Redesigning a helical minibinder for a YCII-related domain protein

Target, a YCII-related domain-containing protein from Gammaproteobacteria: MKYMLLIYNNPEQQPAYGTPEFETMMAGFFAANEKMKSDGVLVDGESLKEPQTATSVRIKAGKTETMDGPFAETREYLGGYYVVDVPDEESAIKYAEMIPSATFGTIEVRAMMDYNPAG
Starting binder, a 94-residue helical minibinder: MIEKILKKIKKRLKRIFRGNEEALYKIDPILKVVKKVLEEVQGIDDEEERKEVIEKLLYKLAKKNGLFFEHFFLQYFVRAMLEYIKEERKEKKQ

Folding the sequences together gives this model.
């Protein structure tokens, strides 16, 4: 079963660039990625640029509107995702716990729609 | 210039990956990607253009070589490379 691990980062909680804590965080992201790959569960993963580079789009009364920045005003911003193919949610949560953003932000674990439900 | 920057980046990678044998094994593949990116941006004088090219090439080359970078990891090396390029260009002007 595929699960998306949505990585939300909190800029106010992240280690500052140039600190040992920042380097530990980076090593943690690398280790989590390698573990998912070596276990053969990693299906996909991408990183996003900073939320300040985002553009939000909507159509209102037939007119396209664009706004600079992410859609939601929040303390935690989407920074990337992984897709893992694992037996159950408990397994997906174990991988999410390895991602440093689980400590300095949040990992949202969500099951993906199964287009091939026949087992 | 490139060799000096590579030595500095290698030192940072050894420090970051200290205590992780699997990560230490990846240092040389990472340095090959970095070297290629540095070669591609040598002729770019505009700092913002350099940043954009480094970001695109580093991600593309790292992914192509099986080195997936989380965006914090990518940002760290983009920033480090830009800092080292500035330092080396100032030394050459002196």
């Amino acid at each position: 079963m595929k699960y998306m691990l949505l990585i939300y980062n909190n800029p106010e909680q992240q280690p500052a660039y140039g600190t040992p804590e920042f380097e530990t965080m980076m090593a943690g992201f690398f280790a989590a990625n390698e573990k998912m790959k070596s276990d053969g569960v990693l299906v996909d993963g991408e990183s996003l640029k900073e939320p300040q580079t985002a553009t939000s789009v909507r159509i209102k009364a037939g007119k396209t509107e664009t706004m600079d920045g992410p859609f939601a005003e929040t303390r935690e911003y989407l920074g990337g995702y992984y897709v893992v193919d694992v037996p159950d949610e408990e397994s997906a949560i174990k991988y999410a716990e390895m991602i440093p953003s689980a400590t300095f932000g949040t990992i949202e674990v969500r099951a993906m729609m199964d287009y091939n439900p026949a087992g | 210039m490139i060799e000096k920057i590579l030595k500095k980046i290698k030192k940072r990678l050894k420090r970051i990956f200290r205590g992780n044998e699997e990560a230490l094994y990846k240092i040389d593949p990472i340095l090959k990607v970095v070297k290629k990116v540095l070669e591609e941006v040598q002729g770019i004088d505009d700092e913002e253009e350099r940043k954009e090219v480094i970001e695109k090439l580093l991600y593309k080359l790292a992914k192509k070589n099986g080195l997936f970078f989380e965006h914090f990891f990518l940002q760290y090396f983009v920033r480090a490379m830009l800092e080292y390029i500035k330092e080396e260009r100032k030394e050459k002007k002196q």

The site on the target has two characters. One part is a helical face rich in nonpolar side chains: F22, M25, M26, A27, F29, F30 and A31, with charged E23, E34 and K37 close by. The other is a more polar edge built from strand residues such as D44, G45, E46, S47 and Y82, with E50 in a nearby loop. In the starting design, the binder met the helical face with helices 1, 2 and 4. Helix 3 and the loop running from G66 to E70 faced the polar edge.

All the structures and changes in binding described here were computed by a model; none was tested in a lab. Each candidate was built on the current lead and replaced it only if its predicted binding was better.

The first candidate carried L67I, in the loop before helix 4, and F73Y, in helix 4. The pair was predicted to boost binding strongly and became the current lead. L67 had made no steady contact with the target, while I67 rested against F30. F73 had touched only M26, and Y73 reached F22, M25, M26 and F29. Tyrosine keeps the aromatic ring, which probably suits this nonpolar patch, but the two changes were not separated.

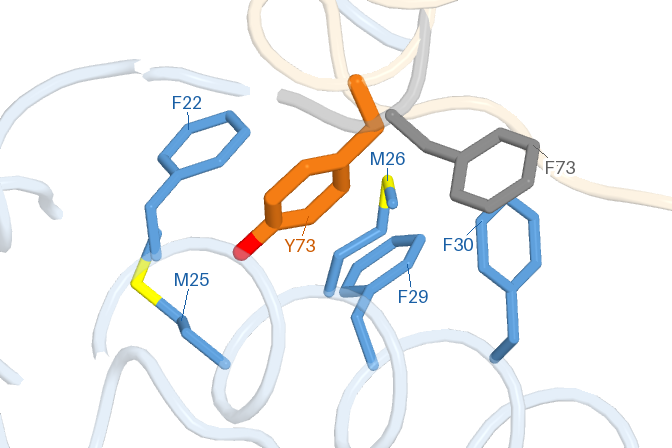
Close-up of F73Y, with the old side chain in gray, the new one in orange and target residues F22, M25, M26, F29 and F30 in blue. The close-ups each come from a single predicted structure, whose polar contacts are dashed; the text follows the consensus of the predictions, so the two can differ.

Next came F17K in helix 1, K63Q in helix 3, and G66A/I67V in the loop. This combination was predicted to diminish binding severely, so the lead stayed. F17 had sat on A27 and F30, and K63 had formed salt bridges with D44 and E46. The model found no reliable placement for the new version, so its contacts can't be compared. One likely cost is K63Q, which removes a positive charge beside two acids.

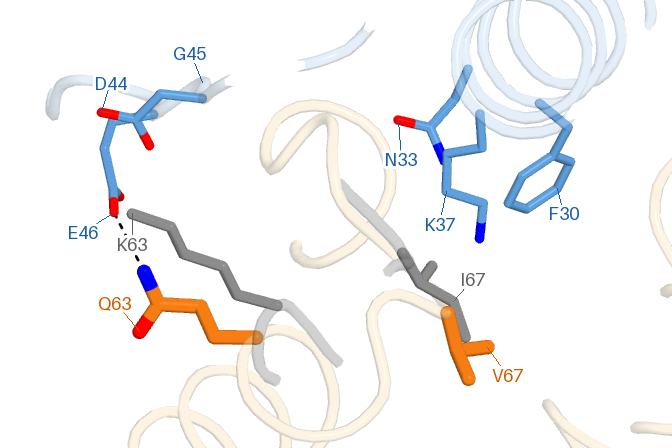
Close-up of K63Q and I67V, with target residues F30, N33, K37, D44, G45 and E46.

Another candidate joined F17I to Y73K. Binding was predicted to diminish greatly, and the lead was kept. I17 lost the contacts with A27 and F30. K73 still lay along M25, M26 and F29 but no longer met F22. A charged lysine is probably a poor substitute for an aromatic ring here, though F17I may share the blame.

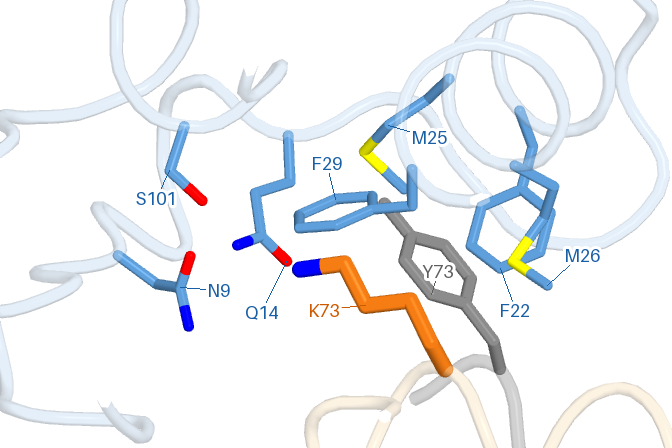
Close-up of Y73K, with target residues including F22, M25, M26 and F29.

F69M, in the loop, and F72L, early in helix 4, were then tried together. They were predicted to boost binding by a clear margin, and both were carried forward. M69 kept its predecessor's contact with F30, while L72 exchanged Q14 for F22. Both positions remained nonpolar, but these modest shifts don't fully explain the gain.

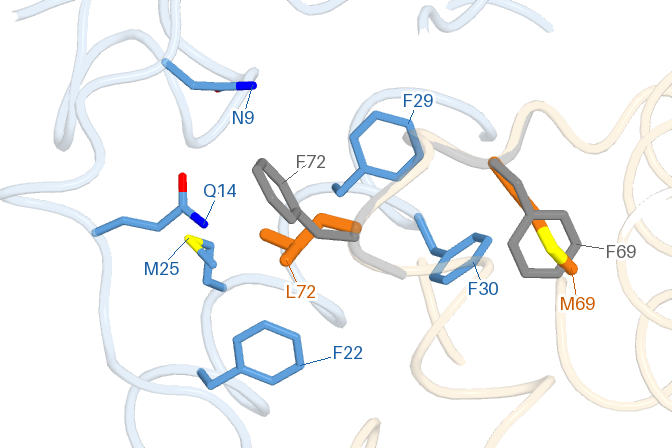
Close-up of F69M and F72L, with target residues N9, Q14, F22, M25, F29 and F30.

The following candidate combined K63N, F68Y and E70K. It was predicted to diminish binding drastically and was dropped. N63 lost the salt bridges with D44 and E46, keeping only a light touch on E46. Y68 held on to Y82 but lost N33, L42 and G45, and K70 gave up F29. The missing positive charge at position 63 is a plausible contributor, but three changes were made at once.

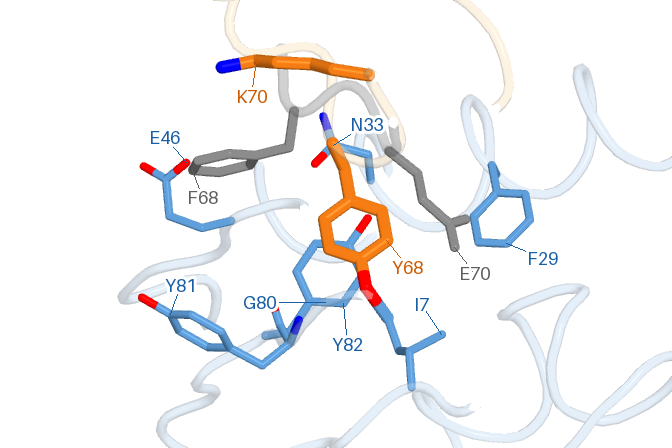
Close-up of F68Y and E70K, with target residues including F29, N33, E46 and Y82.

F17P and E70K formed the next pair. Predicted binding fell steeply, leaving the lead unchanged. P17 made no steady contact where F17 had met A27 and F30. K70 lost F29, although its backbone hydrogen-bonded to S47. Proline has no aromatic ring to offer F30, which may have mattered; the contribution of E70K remains unknown.

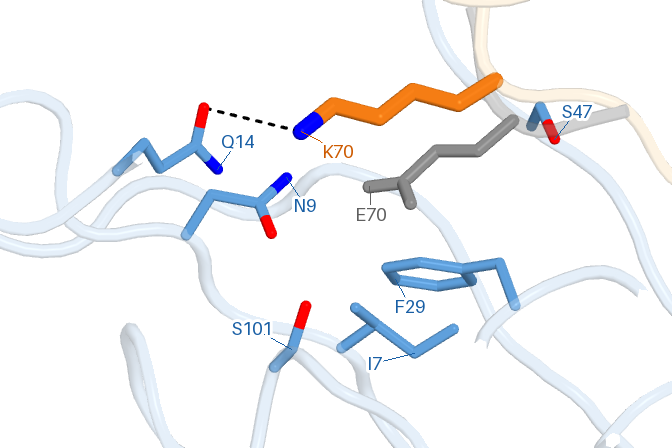
Close-up of E70K, with target residues including I7, N9, F29 and S47.

Two neighboring loop residues changed in M69R/E70N. The model expected far weaker binding, and the lead held. R69 left F30 for N33 and Y82, while N70 stayed against F29. Putting a charged side chain in place of nonpolar methionine probably suited F30 badly.

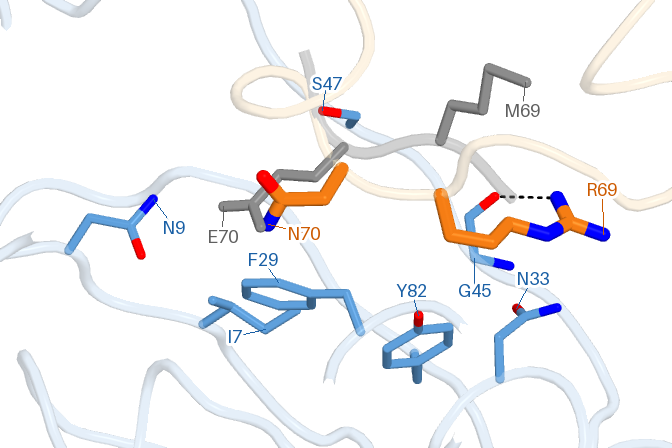
Close-up of M69R and E70N, with target residues including F29, N33, G45, S47 and Y82.

Helix 4 was altered at two points by H71S and Y76P. The result was a severe predicted loss of binding, so neither change was kept. In the lead, H71 hydrogen-bonded to E50 and Y76 to E23, with Y76 also touching Y17, F22 and M26 on the target. No dependable pose emerged for the altered binder. Proline can replace neither the ring nor the hydroxyl of Y76, a likely but unproven cause.

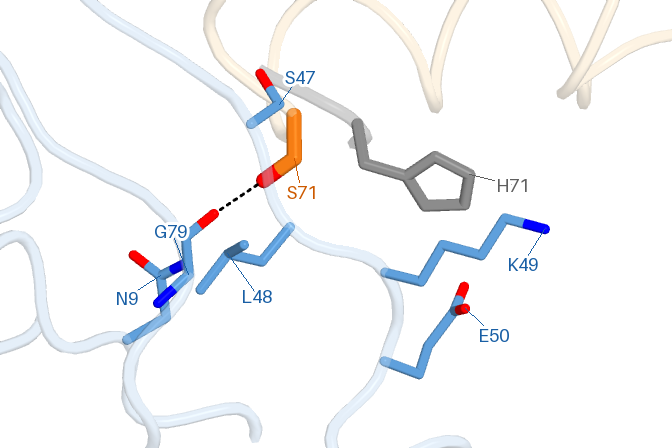
Close-up of H71S, with target residues N9, S47, L48, K49, E50 and G79.

H71S appeared again, this time with K36R in helix 2 and E70D in the loop. Binding was once more predicted to diminish sharply, and the lead survived. K36 had no steady contact to lose, whereas E70 had lain against F29. Again the model gave no trustworthy pose. Aspartate is shorter than glutamate and might not reach F29 as well, but the contacts can't confirm this.

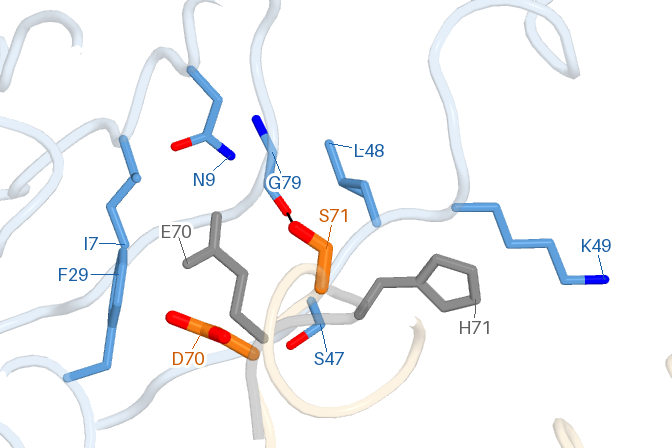
Close-up of H71S and E70D, with target residues including F29, S47, L48, K49 and G79.

F17Y, M69L and F77M came next, spanning helix 1, the loop and helix 4. Together they were predicted to weaken binding greatly, so the lead did not change. The binder's new Y17 still met A27 and F30. L69 and M77, however, both lost F30, although the backbone of L69 gained a hydrogen bond to S47. Reduced nonpolar contact with F30 is a reasonable explanation.

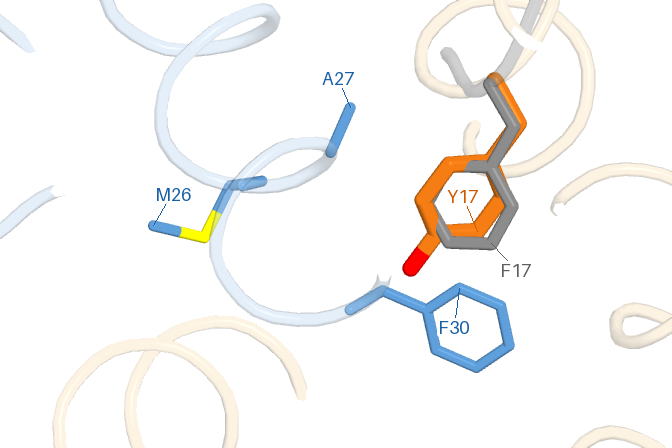
Close-up of F17Y, with target residues M26, A27 and F30.

A more aromatic candidate paired K26Y in helix 2 with R79W in helix 4. It was predicted to diminish binding severely and was set aside. Y26 lost K26's salt bridge with E34 but kept F30 and hydrogen-bonded to N33 and E34. W79 still met the target's Y17, as R79 had. These contacts don't account for so large a drop.

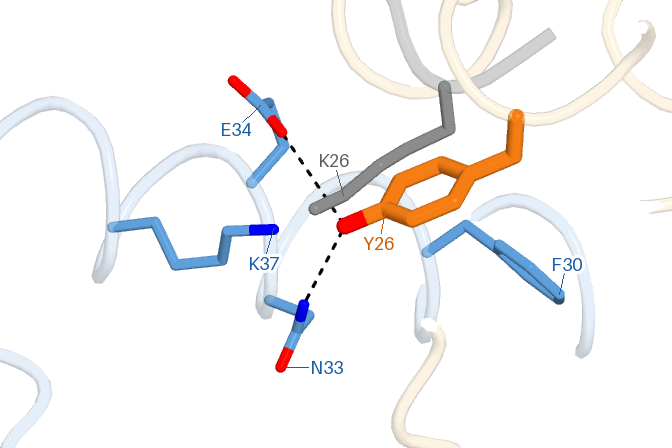
Close-up of K26Y, with target residues F30, N33, E34 and K37.

Four changes followed: N20G between helices 1 and 2, G66S in the loop, and H71L/F77I in helix 4. Predicted binding collapsed, and the lead stood. N20 and G66 had made only light contacts, but H71 had hydrogen-bonded to E50 and F77 had met F30. With no reliable pose, the new contacts are unknown. Leucine's nonpolar side chain cannot replace the histidine's hydrogen bond, one possible factor among four.

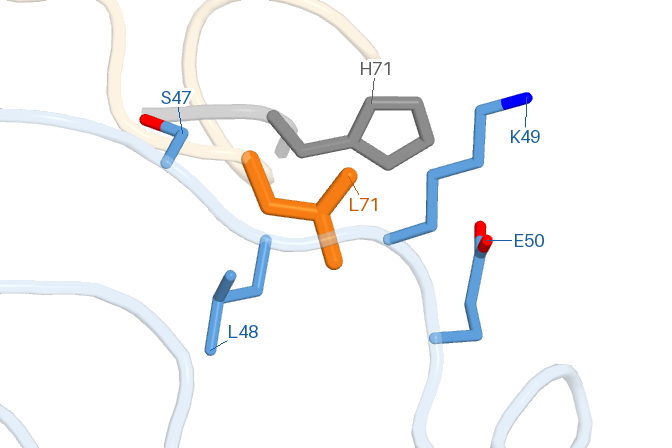
Close-up of H71L, with target residues S47, L48, K49 and E50.

H71S returned with two new partners, R18K in the loop after helix 1 and K26L in helix 2. This time binding was predicted to improve clearly, and all three changes joined the lead. Position 18 had no steady contact before or after. L26 gave up the salt bridge with E34 and the hydrogen bond to N33, yet stayed against F30 and E34. S71 lost K49 and E50, kept its backbone hydrogen bond to S47, and used its side chain to bond to the backbone of L48. Leucine's nonpolar character may suit F30, but the gain belongs to the set.

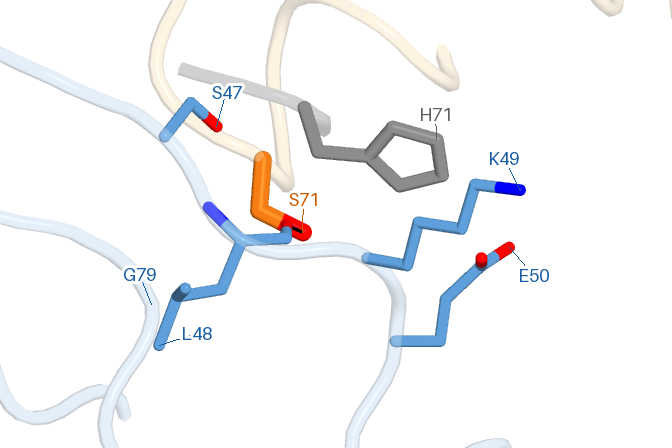
Close-up of H71S, with target residues S47, L48, K49, E50 and G79.

E22G in helix 2 was then combined with Y76M in helix 4. A steep drop in binding was predicted, so the lead remained. G22 lost the contact with A31. M76 kept F22 and gained M25, but lost Y17, E23 and M26, including the hydrogen bond to E23. Methionine has no hydroxyl to restore that bond, which probably contributed.

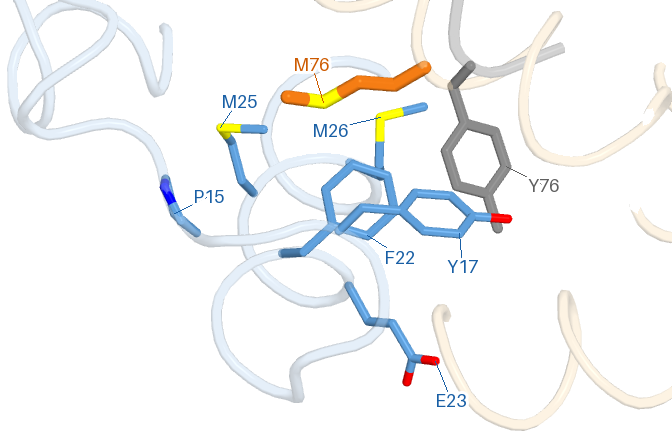
Close-up of Y76M, with target residues P15, Y17, F22, E23, M25 and M26.

Two tryptophans arrived with I16W in helix 1 and F77W in helix 4, alongside E22K in helix 2. The combination was predicted to harm binding badly and went no further. W16 kept E23 and M26 and added A27 and F30, while W77 held M26 and F30. K22 lost A31, and elsewhere K63 lost its salt bridge with D44. The bulk of the tryptophans may have disturbed the wider fit, since their own contacts looked sound.

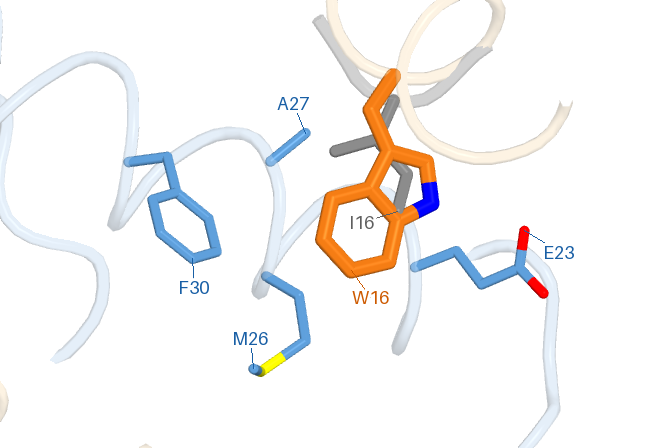
Close-up of I16W, with the old binder laid onto the new pose and target residues E23, M26, A27 and F30.

M69Q and Y73W were tested as a pair. Binding was predicted to diminish strongly, and the lead was retained. Q69 kept the backbone hydrogen bond to S47 but lost F30. W73 kept F30 but lost F22, M25, M26 and F29. Tryptophan's larger size may explain its poorer coverage of the patch, though M69Q also cost a contact.

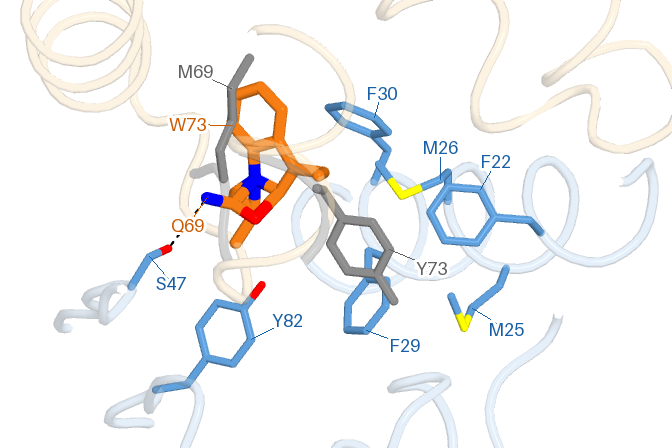
Close-up of Y73W and M69Q, with target residues F22, M25, M26, F29, F30, S47 and Y82.

The next set was R12Q, A23I, L26V and M69G. It was predicted to reduce binding severely, so none was adopted. R12 had touched Y17 and E23 only lightly. I23 gained firmer contact with F30 and A31, but V26 and G69 both lost F30. Smaller side chains at positions 26 and 69 probably left F30 less well covered.

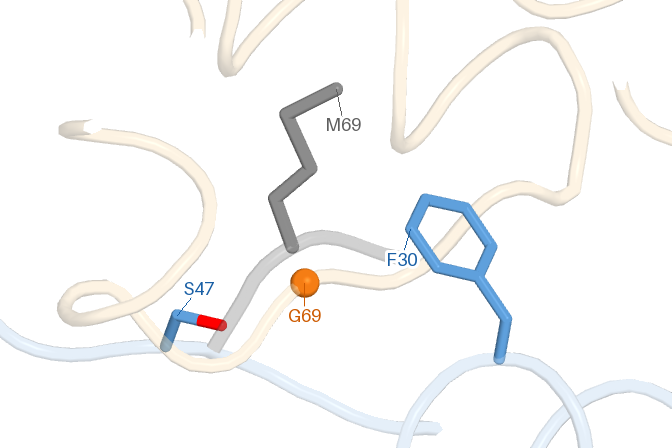
Close-up of M69G, with target residues F30 and S47.

R15Q in helix 1 was paired with L72Y in helix 4. Binding was predicted to diminish, clearly but less drastically than in many earlier candidates, and the lead was kept. Q15 lost the salt bridge with E23. Y72 lost N9 but gained F22, M25 and a hydrogen bond to the backbone of P15. Neutral glutamine cannot form that salt bridge, which may have outweighed the new contacts.

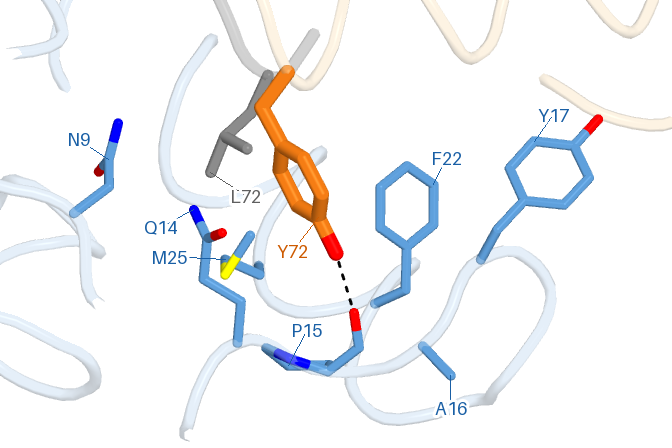
Close-up of L72Y, with target residues including N9, Q14, P15, F22 and M25.

Another candidate brought together E47L in helix 3, F68I in the loop, and A80M/Y84F in helix 4. It was predicted to boost binding clearly and replaced the lead. Positions 47 and 84 made no steady contacts before or after, and A80 had only brushed Y17. I68 lost F29 and S47 but kept G45, E46 and Y82, and its backbone gained a hydrogen bond to N33. The smaller nonpolar side chain may fit this edge better, though the other changes could have helped.

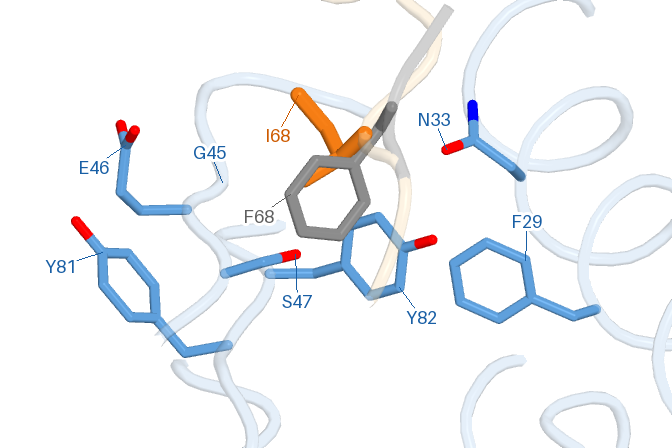
Close-up of F68I, with target residues including F29, N33, G45, E46, S47 and Y82.

That last lead was the best design overall, with predicted binding far stronger than the starting binder's and an interface the model placed with confidence.

Final binder: MIEKILKKIKKRLKRIFKGNEEALYLIDPILKVVKKVLEEVQGIDDLEERKEVIEKLLYKLAKKNGIIMESLYLQYFVRMMLEFIKEERKEKKQ

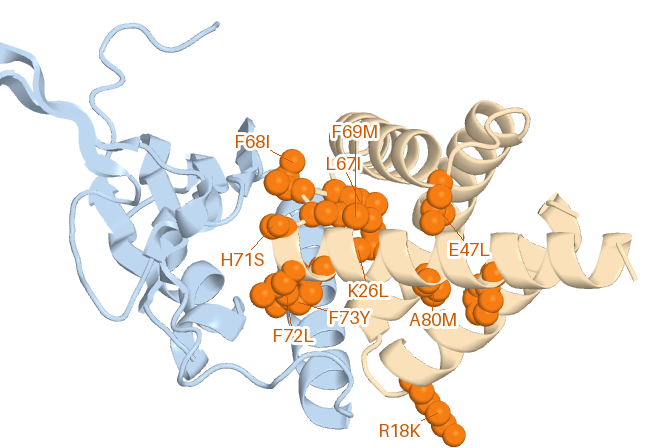
The whole final complex, with the target in pale blue, the binder in pale orange and side chains that differ from the start as orange spheres.

What does this target want from a binder? Above all, the predictions favor a nonpolar surface over F22, M25, M26, F29 and F30. Y73 is central: its aromatic ring spans the patch, and the candidates carrying lysine or tryptophan there fared much worse. F17 and F77 also meet F30, and every candidate that altered either one lost ground, always alongside other changes. Methionine is favored at 69, where arginine, leucine, glutamine and glycine all lost F30 and appeared in weaker candidates. Leucine fits the leads at 26 and 72, and isoleucine at 67 and 68.

A few polar contacts appear worth protecting around that surface. K63 supplies positive charge beside E46, R15 can pair with E23, and Y76 combines an aromatic ring with a hydrogen bond to E23. Candidates that replaced any of these were predicted to bind less well. E70 also looks best left alone, since lysine, asparagine and aspartate appeared only in losing combinations. Serine at 71 is acceptable in the right company: it featured in both failures and a success.

The predictions therefore advise against placing charge on the F30 patch, trimming the side chains that cover it, or assuming that a larger aromatic will improve the fit. Because the changes were made in groups, these are preferences to test one at a time, not settled rules.